# Side-chain replacements in a nanobody against a Geosporobacter protein

The target is a nucleotidyltransferase domain-containing protein from Geosporobacter subterraneus, or one domain of it: MMNNSENKPISKELNQYQTIPLIIDVIIKQVDPQKIILFGSCAKRYISKNSDIDLCVVIDEIQSPKHKRKMKISLLEKLLQITEHEVDILICSKEEWEKNHKDKSTFIGKIAGEGELIYGR

The starting binder is a nanobody: QVQLQESGGGLVQAGGSLRLSCAASGNTSSIAFMGWYRQAPGKEREFVAGIIYQLTIYADSVKGRFTISRDNAKNTVYLQMNSLKPEDTAVYYCAAVDASTRQDYWGQGTQVTVSS

This is the structural model for those sequences.
């Protein structure tokens, strides 16, 4: 636990609900995404402390593959400071999302069909 | 820095409905989770329902009967509880998480009693 609330124990249930909002806040502030989709084993109804956190982050534009890699590395470095959970982040552009989200044969299409919108602007 | 005030608890017959409210005041600009927990006598506090940004989450025991919603203008979350059962009898607590300070906040609790 990190912060001034160390004098009062935080319940195990609340602790896991603290982690996901912190992760989302970091992503919003760092890359200003169009949307974030939670997918994988952390399905919308059963967020647990033992689940890996799988996120698809849709941004307005990707300038290059190098830009995408630097963005992902920077995000993961910041997230190591706030959680011990494994966080897997897929970054795609708005253009890639619009092209593929209705095509269930693509990875993006599977995410759009089975994932849950957690943030969108 | 954040205060939570619950209201709406009371006594209701099985099959009835109640609506709980939790108003957040103070510095609420970074609240990223608001939700409800409950604690029955002799039991551990358990999760009921919550909102993380735009995602709603429910405990299995209340799915289809309870609905959580939020009024962002009032910084208030509501728990609409329908088809209440005696097993829903508990003190219901509102909880919130400030993502910026990484602090959690709790309300004082409101009693819900469901009679046969």
């Amino acid at each position: 636990m990190m912060n001034n609330s160390e004098n009062k124990p935080i319940s195990k249930e609340l602790n896991q609900y603290q982690t996901i909002p912190l992760i989302i806040d970091v992503i919003i502030k760092q890359v200003d995404p169009q949307k974030i989709i939670l997918f994988g084993s952390c399905a919308k109804r059963y967020i647990s402390k033992n689940s890996d956190i799988d996120l698809c982050v849709v941004i307005d534009e990707i300038q290059s593959p190098k830009h995408k890699r630097k963005m992902k590395i920077s995000l993961l470095e910041k997230l190591l400071q706030i959680t011990e959970h494994e966080v897997d982040i897929l970054i795609c552009s708005k253009e890639e999302w619009e092209k593929n989200h209705k095509d269930k044969s693509t990875f993006i299409g599977k995410i759009a069909g089975e994932g849950e919108l957690i943030y969108g602007r | 820095q954040v205060q939570l005030q619950e209201s709406g608890g009371g006594l209701v017959q099985a099959g009835g409905s109640l609506r709980l409210s939790c108003a957040a005041s103070g510095n609420t600009s970074s609240i990223a989770f608001m939700g409800w927990y409950r604690q029955a006598p002799g039991k551990e506090r358990e999760f009921v329902a919550g909102i993380i940004y735009q995602l709603t989450i429910y405990a299995d025991s209340v799915k289809g009967r309870f609905t959580i919603s939020r009024d962002n203008a009032k910084n208030t979350v509501y728990l609409q509880m329908n088809s209440l059962k005696p097993e829903d009898t508990a003190v219901y607590y509102c909880a919130a998480v400030d993502a910026s300070t990484r602090q959690d906040y709790w309300g004082q609790g409101t009693q819900v009693t469901v009679s046969s």

The target site comprises a helix spanning Tyr17 to Ile28, the loop preceding it, a strand from Glu116 to Gly120, and neighbors such as Arg45. Numbering is sequential along each chain, not by an antibody scheme. All structures and outcomes here come from computation, with no affinity measured. Each variant is made from and compared with the template, the best design so far.

## Y58Q, V97S and A99F

What follows from one CDR2 and two CDR3 replacements?

Result: Predicted affinity falls. Ser97 hydrogen-bonds to target Gln18, Phe99 adds target Pro21, and position 58 loses a faint contact. The binder shifts, however, parting Ile57 from target Tyr17 and Arg102 from target Leu22, which may outweigh the gains.

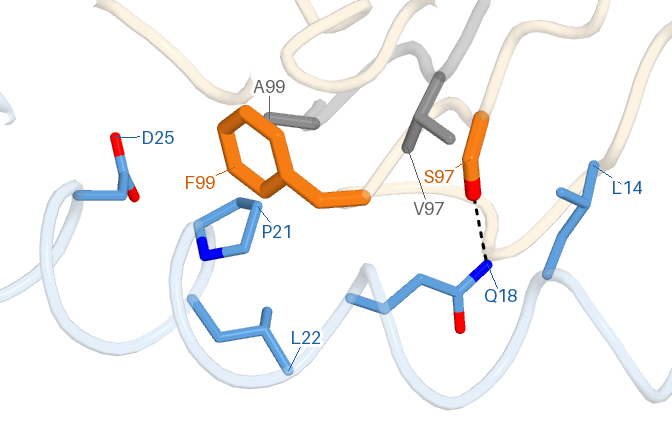
A99F and V97S near target Gln18, Pro21 and Asp25, with old side chains gray, new ones orange and target residues blue. These views use one predicted model apiece and draw its polar contacts as dashes; the discussion ignores those that don't recur across predictions.

## I52F

Does an aromatic ring suit this CDR2 position?

Result: The variant scores far below the template. Phe52 keeps the isoleucine's contacts with target Ile20, Pro21 and Ile118 but loses Tyr17, while binder Tyr53 leaves target Pro21. The rigid ring probably fits this hydrophobic patch poorly.

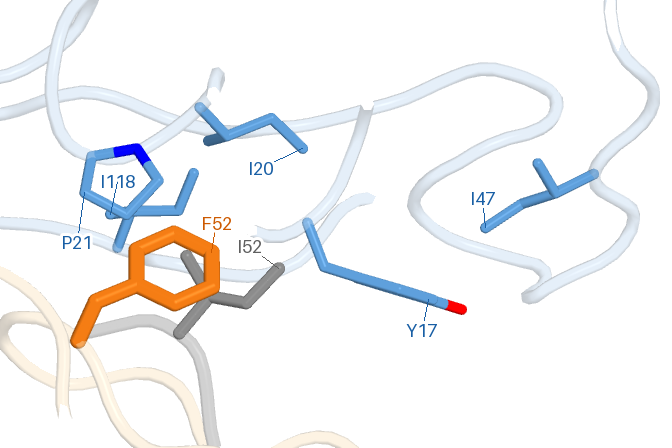
I52F among target Tyr17, Ile20, Pro21 and Ile118.

## A32G, Q54I and T56L

How do these CDR1 and CDR2 replacements fare?

Result: The predicted effect is strongly negative. In the template, Ala32 touches target Pro21, Gln54 hydrogen-bonds to the target strand, and Thr56 has no lasting contact. The variant cannot be placed reliably, leaving the cause open.

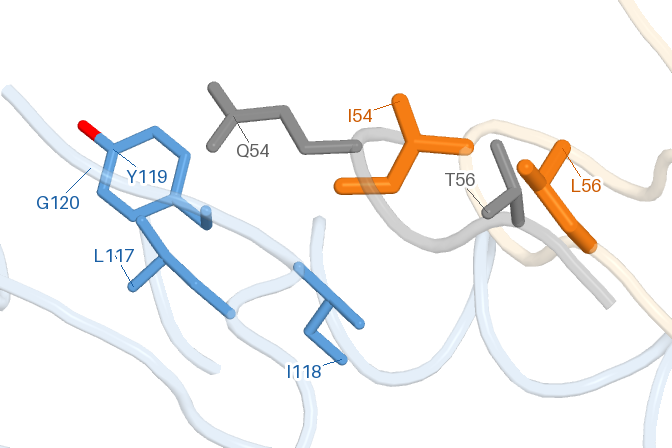
Q54I and T56L beside target Leu117 to Gly120.

## F33A, Q54I and Y58L

What happens when Q54I has different partners?

Result: Predicted affinity rises, making this the template. The binder shifts, and Ala33 rests on target Pro21, which phenylalanine only grazed. Ile54 gives up a hydrogen bond to target Gly120, keeps the backbone bond to Ile118, and lies against Leu117, Ile118 and Tyr119. Leu58 has no stable contact. Closer nonpolar packing may help, though no single replacement can be credited.

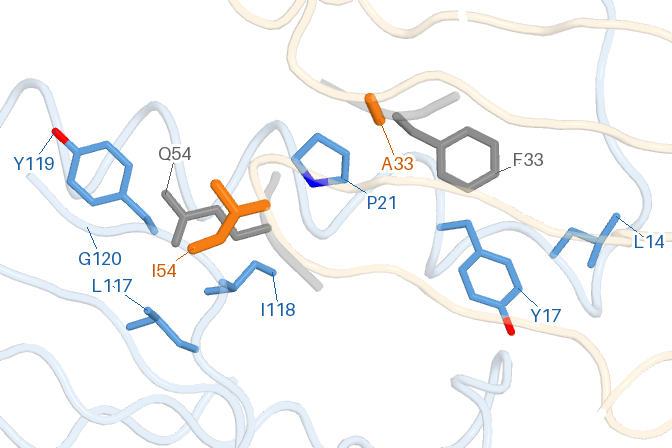
Q54I and F33A with target Pro21 and Leu117 to Gly120.

## D104Y

What does exchanging an acid for tyrosine do in CDR3?

Result: The replacement is predicted to improve binding and is carried forward. Asp104 contacts only target Gln18, including a hydrogen bond. In a shifted pose, Tyr104 spreads across target Ser11, Lys12, Glu13, Gln18 and Leu22. Its broad ring plausibly helps by spanning loop and helix.

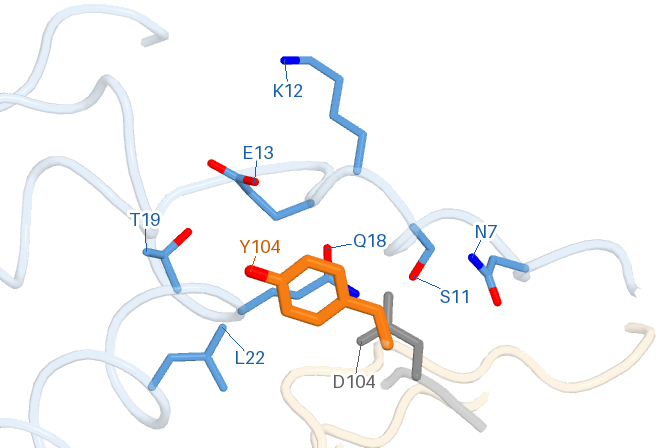
D104Y near target Ser11, Lys12, Glu13, Gln18 and Leu22.

## I52T, I57T and Y104R

Can these three positions take more polar residues?

Result: Predicted affinity falls sharply. No dependable pose emerges. Removing two isoleucines from target Tyr17 and the ring from the target loop probably sacrifices too much packing.

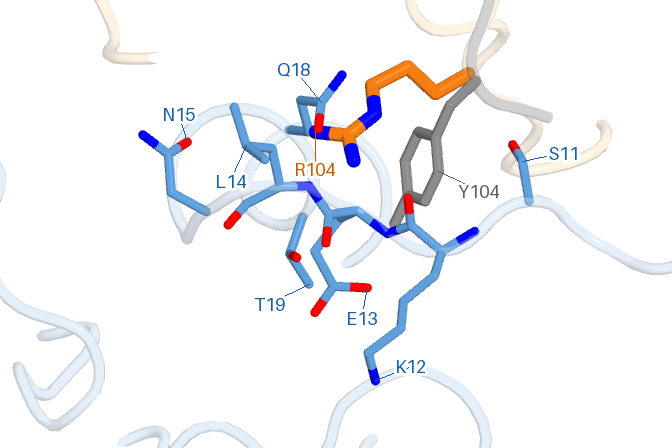
Y104R near target Lys12, Glu13 and Gln18, with the variant laid onto the template's pose.

## I57V, A99V and Y104T

What comes of shrinking two side chains and enlarging another?

Result: The variant scores about level with the template, which stays. Val57 keeps target Tyr17 but loses target Arg45, and Thr104 retains only target Gln18. Val99 extends from target Asp25 to Pro21 and Leu22, so gains and losses may cancel.

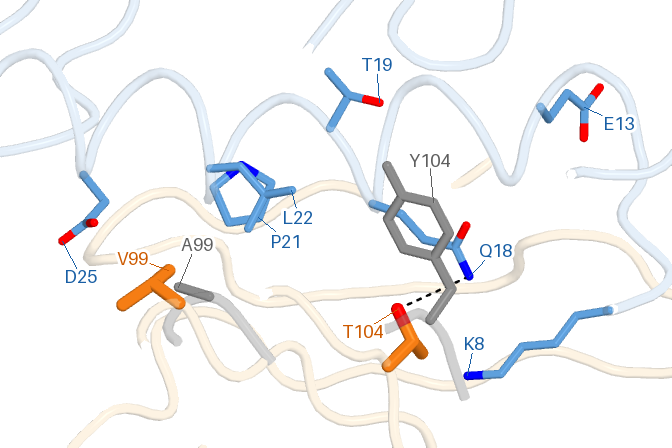
Y104T and A99V near target Gln18, Pro21, Leu22 and Asp25.

## Y53F

Does this CDR2 tyrosine's hydroxyl matter?

Result: Removing it is predicted to impair binding. Phe53 still sits against target Pro21, Ile24, Ile28 and Ile118, but the hydrogen bond to Pro21's backbone disappears. That bond likely anchors the ring to the helix.

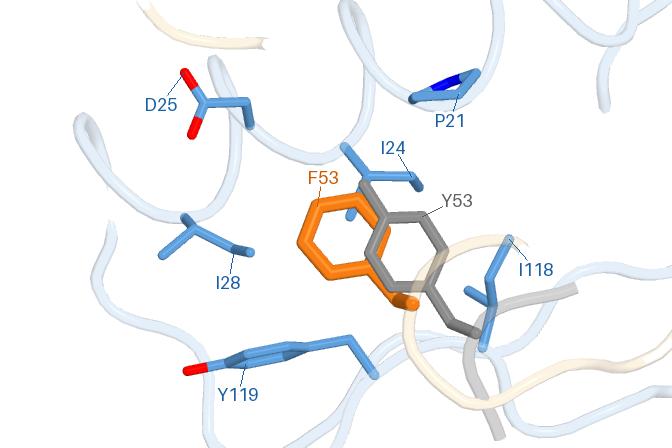
Y53F among target Pro21, Ile24, Ile28 and Ile118.

## A33P, L55S and A95V

What does one replacement in each CDR do?

Result: The variant scores far below the template. With no trustworthy pose, the cause is uncertain. Serine removes Leu55's nonpolar cover of target Glu116 and Ile118, proline constrains the backbone beside target Pro21, and valine adds bulk near target Gln18.

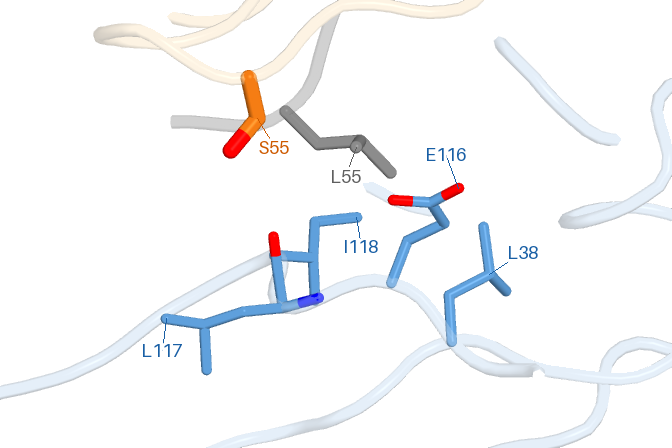
L55S near target Glu116 and Ile118, with the variant laid onto the template's pose.

## A99V

How does this CDR3 replacement fare alone?

Result: The predicted effect is positive, and Val99 joins the template. Alanine touches only target Asp25, whereas valine also reaches Pro21 and Leu22, apparently filling space on the helix. This suggests that I57V and Y104T together offset its benefit earlier.

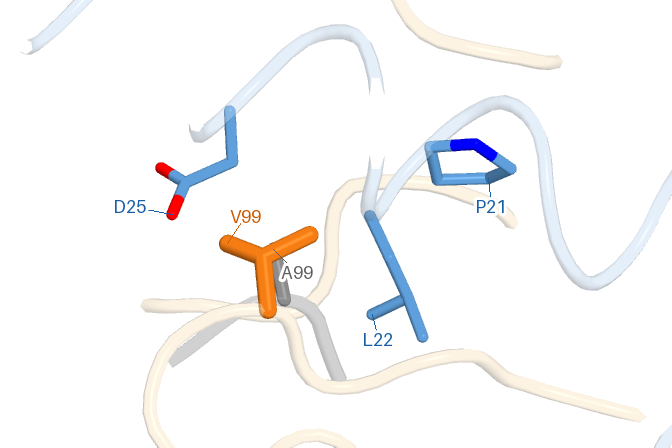
A99V against target Pro21, Leu22 and Asp25.

## I54T, L55N and Y104F

What if CDR2 becomes more polar and CDR3 loses a hydroxyl?

Result: Predicted affinity falls steeply. Thr54 only brushes the target strand, losing the backbone bond to Ile118, while Asn55 trades target Glu116 for Leu117. Phe104 keeps just target Ile10 and Gln18, dropping the backbone bond to Ile10 seen in this template. The pose shifts, and weakening both ends of the interface may be responsible.

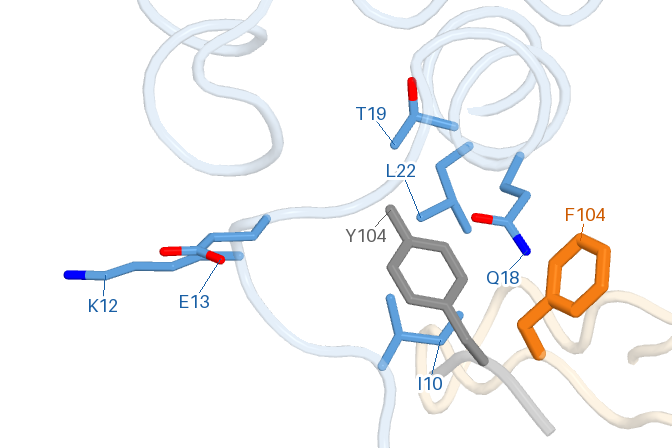
Y104F near target Ile10, Lys12, Glu13, Gln18 and Leu22.

## V99R

Can arginine replace valine on the target helix?

Result: It is predicted to impair binding severely. Although target Asp25 offers an opposite charge, no reliable pose is found. Arginine may be too long and polar for valine's place against target Pro21 and Leu22.

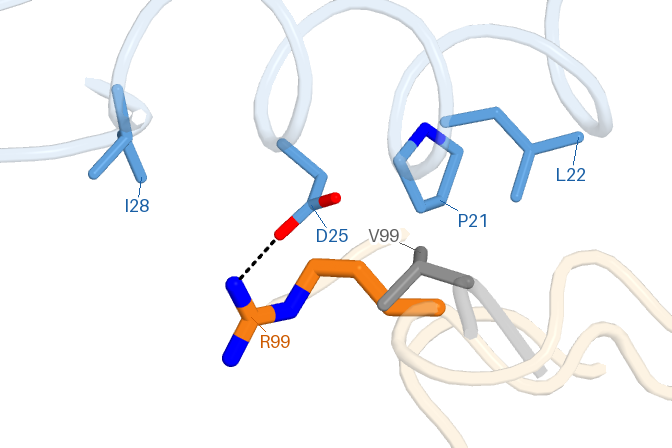
V99R near target Pro21, Leu22 and Asp25.

## Y105D

How does an acid fare at the end of CDR3?

Result: The predicted effect is large and negative. Tyr105 rests on target Pro9, whereas aspartate finds no steady partner. The binder shifts, gaining contacts with target Tyr17 while its framework Tyr37 and Arg45 lose others. The ring may help hold the orientation.

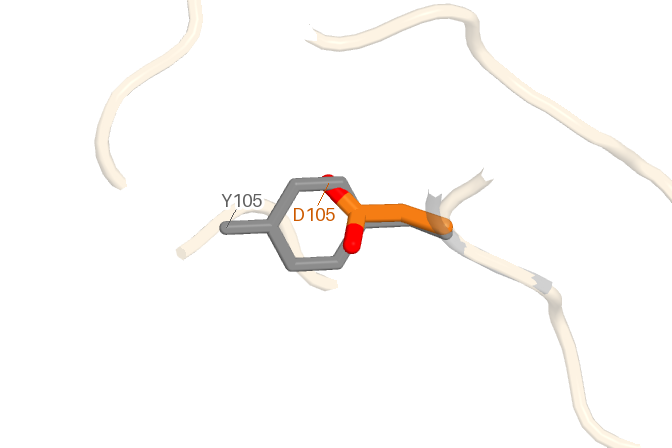
Y105D, with the old binder laid onto the new pose and no target residue close enough to draw.

## A32P, I52V and Y104E

What do proline, valine and glutamate do together?

Result: The variant scores below the template. Pro32, like alanine, only skims target Pro21. Val52 loses target Tyr17, and Glu104 exchanges tyrosine's broad contacts for a hydrogen bond to target Gln18. Either loss could contribute.

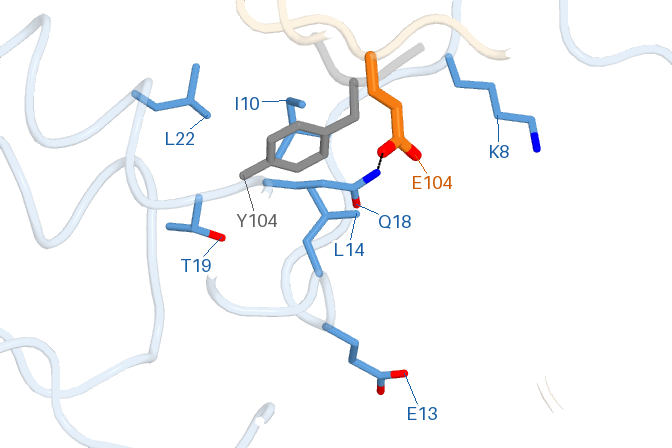
Y104E near target Ile10, Glu13, Gln18 and Leu22.

## Y53R

Can a positive charge stand in for this CDR2 ring?

Result: Predicted affinity falls. Arg53 forms a salt bridge with target Asp25 but abandons Pro21, Ile24 and Ile28, and binder Ile54 loses its backbone bond to target Ile118. The charge pair seems insufficient compensation.

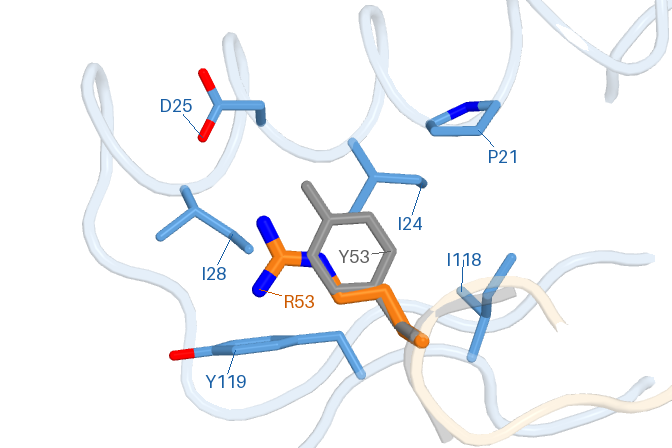
Y53R near target Pro21, Ile24, Asp25 and Ile28.

## I52L

Does the branching of this side chain matter?

Result: Predicted affinity is essentially unchanged, so Ile52 stays. Leucine keeps target Tyr17, Pro21 and Ile118 and adds Ile20. An aliphatic group of this size seems sufficient.

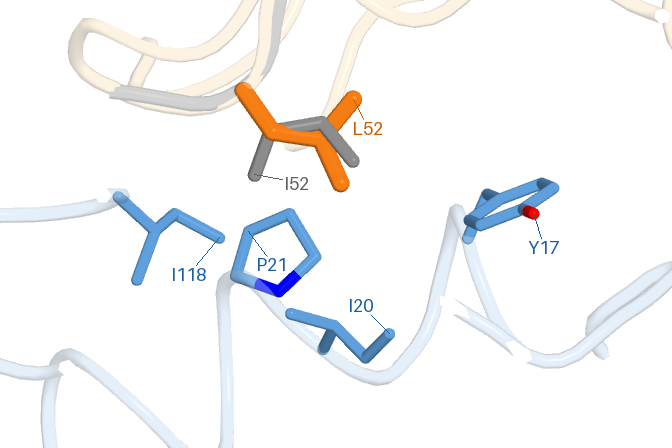
I52L among target Tyr17, Ile20, Pro21 and Ile118.

## The resulting design

The best design carries F33A, Q54I, Y58L, A99V and D104Y, and scores far above the start with a confidently predicted interface: QVQLQESGGGLVQAGGSLRLSCAASGNTSSIAAMGWYRQAPGKEREFVAGIIYILTILADSVKGRFTISRDNAKNTVYLQMNSLKPEDTAVYYCAAVDVSTRQYYWGQGTQVTVSS

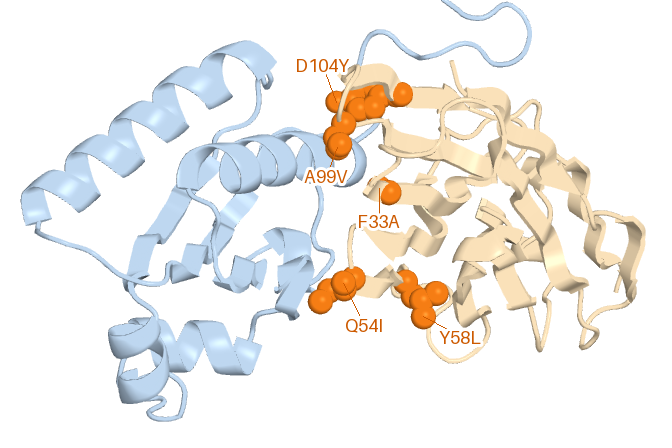
The final complex, with the target pale blue, the binder pale orange and replaced side chains as orange spheres.

## What the target wants

Between the target's helix and strand, the predictions favor isoleucine or leucine at binder position 52, and tyrosine at 53 for both packing and a hydrogen bond. Binder Ile54 and Leu55 cover the strand around target Ile118, though their value is inferred only from combined replacements.

In CDR3, the predictions favor compact, nonpolar Val99 on the target helix, Tyr104 spanning helix and loop, and Tyr105 on target Pro9. They disfavor phenylalanine at binder 52 or 53, arginine at 53 or 99, and aspartate at 104 or 105. Across these variants, trading broad packing for a lone hydrogen bond or salt bridge tends to lower predicted affinity.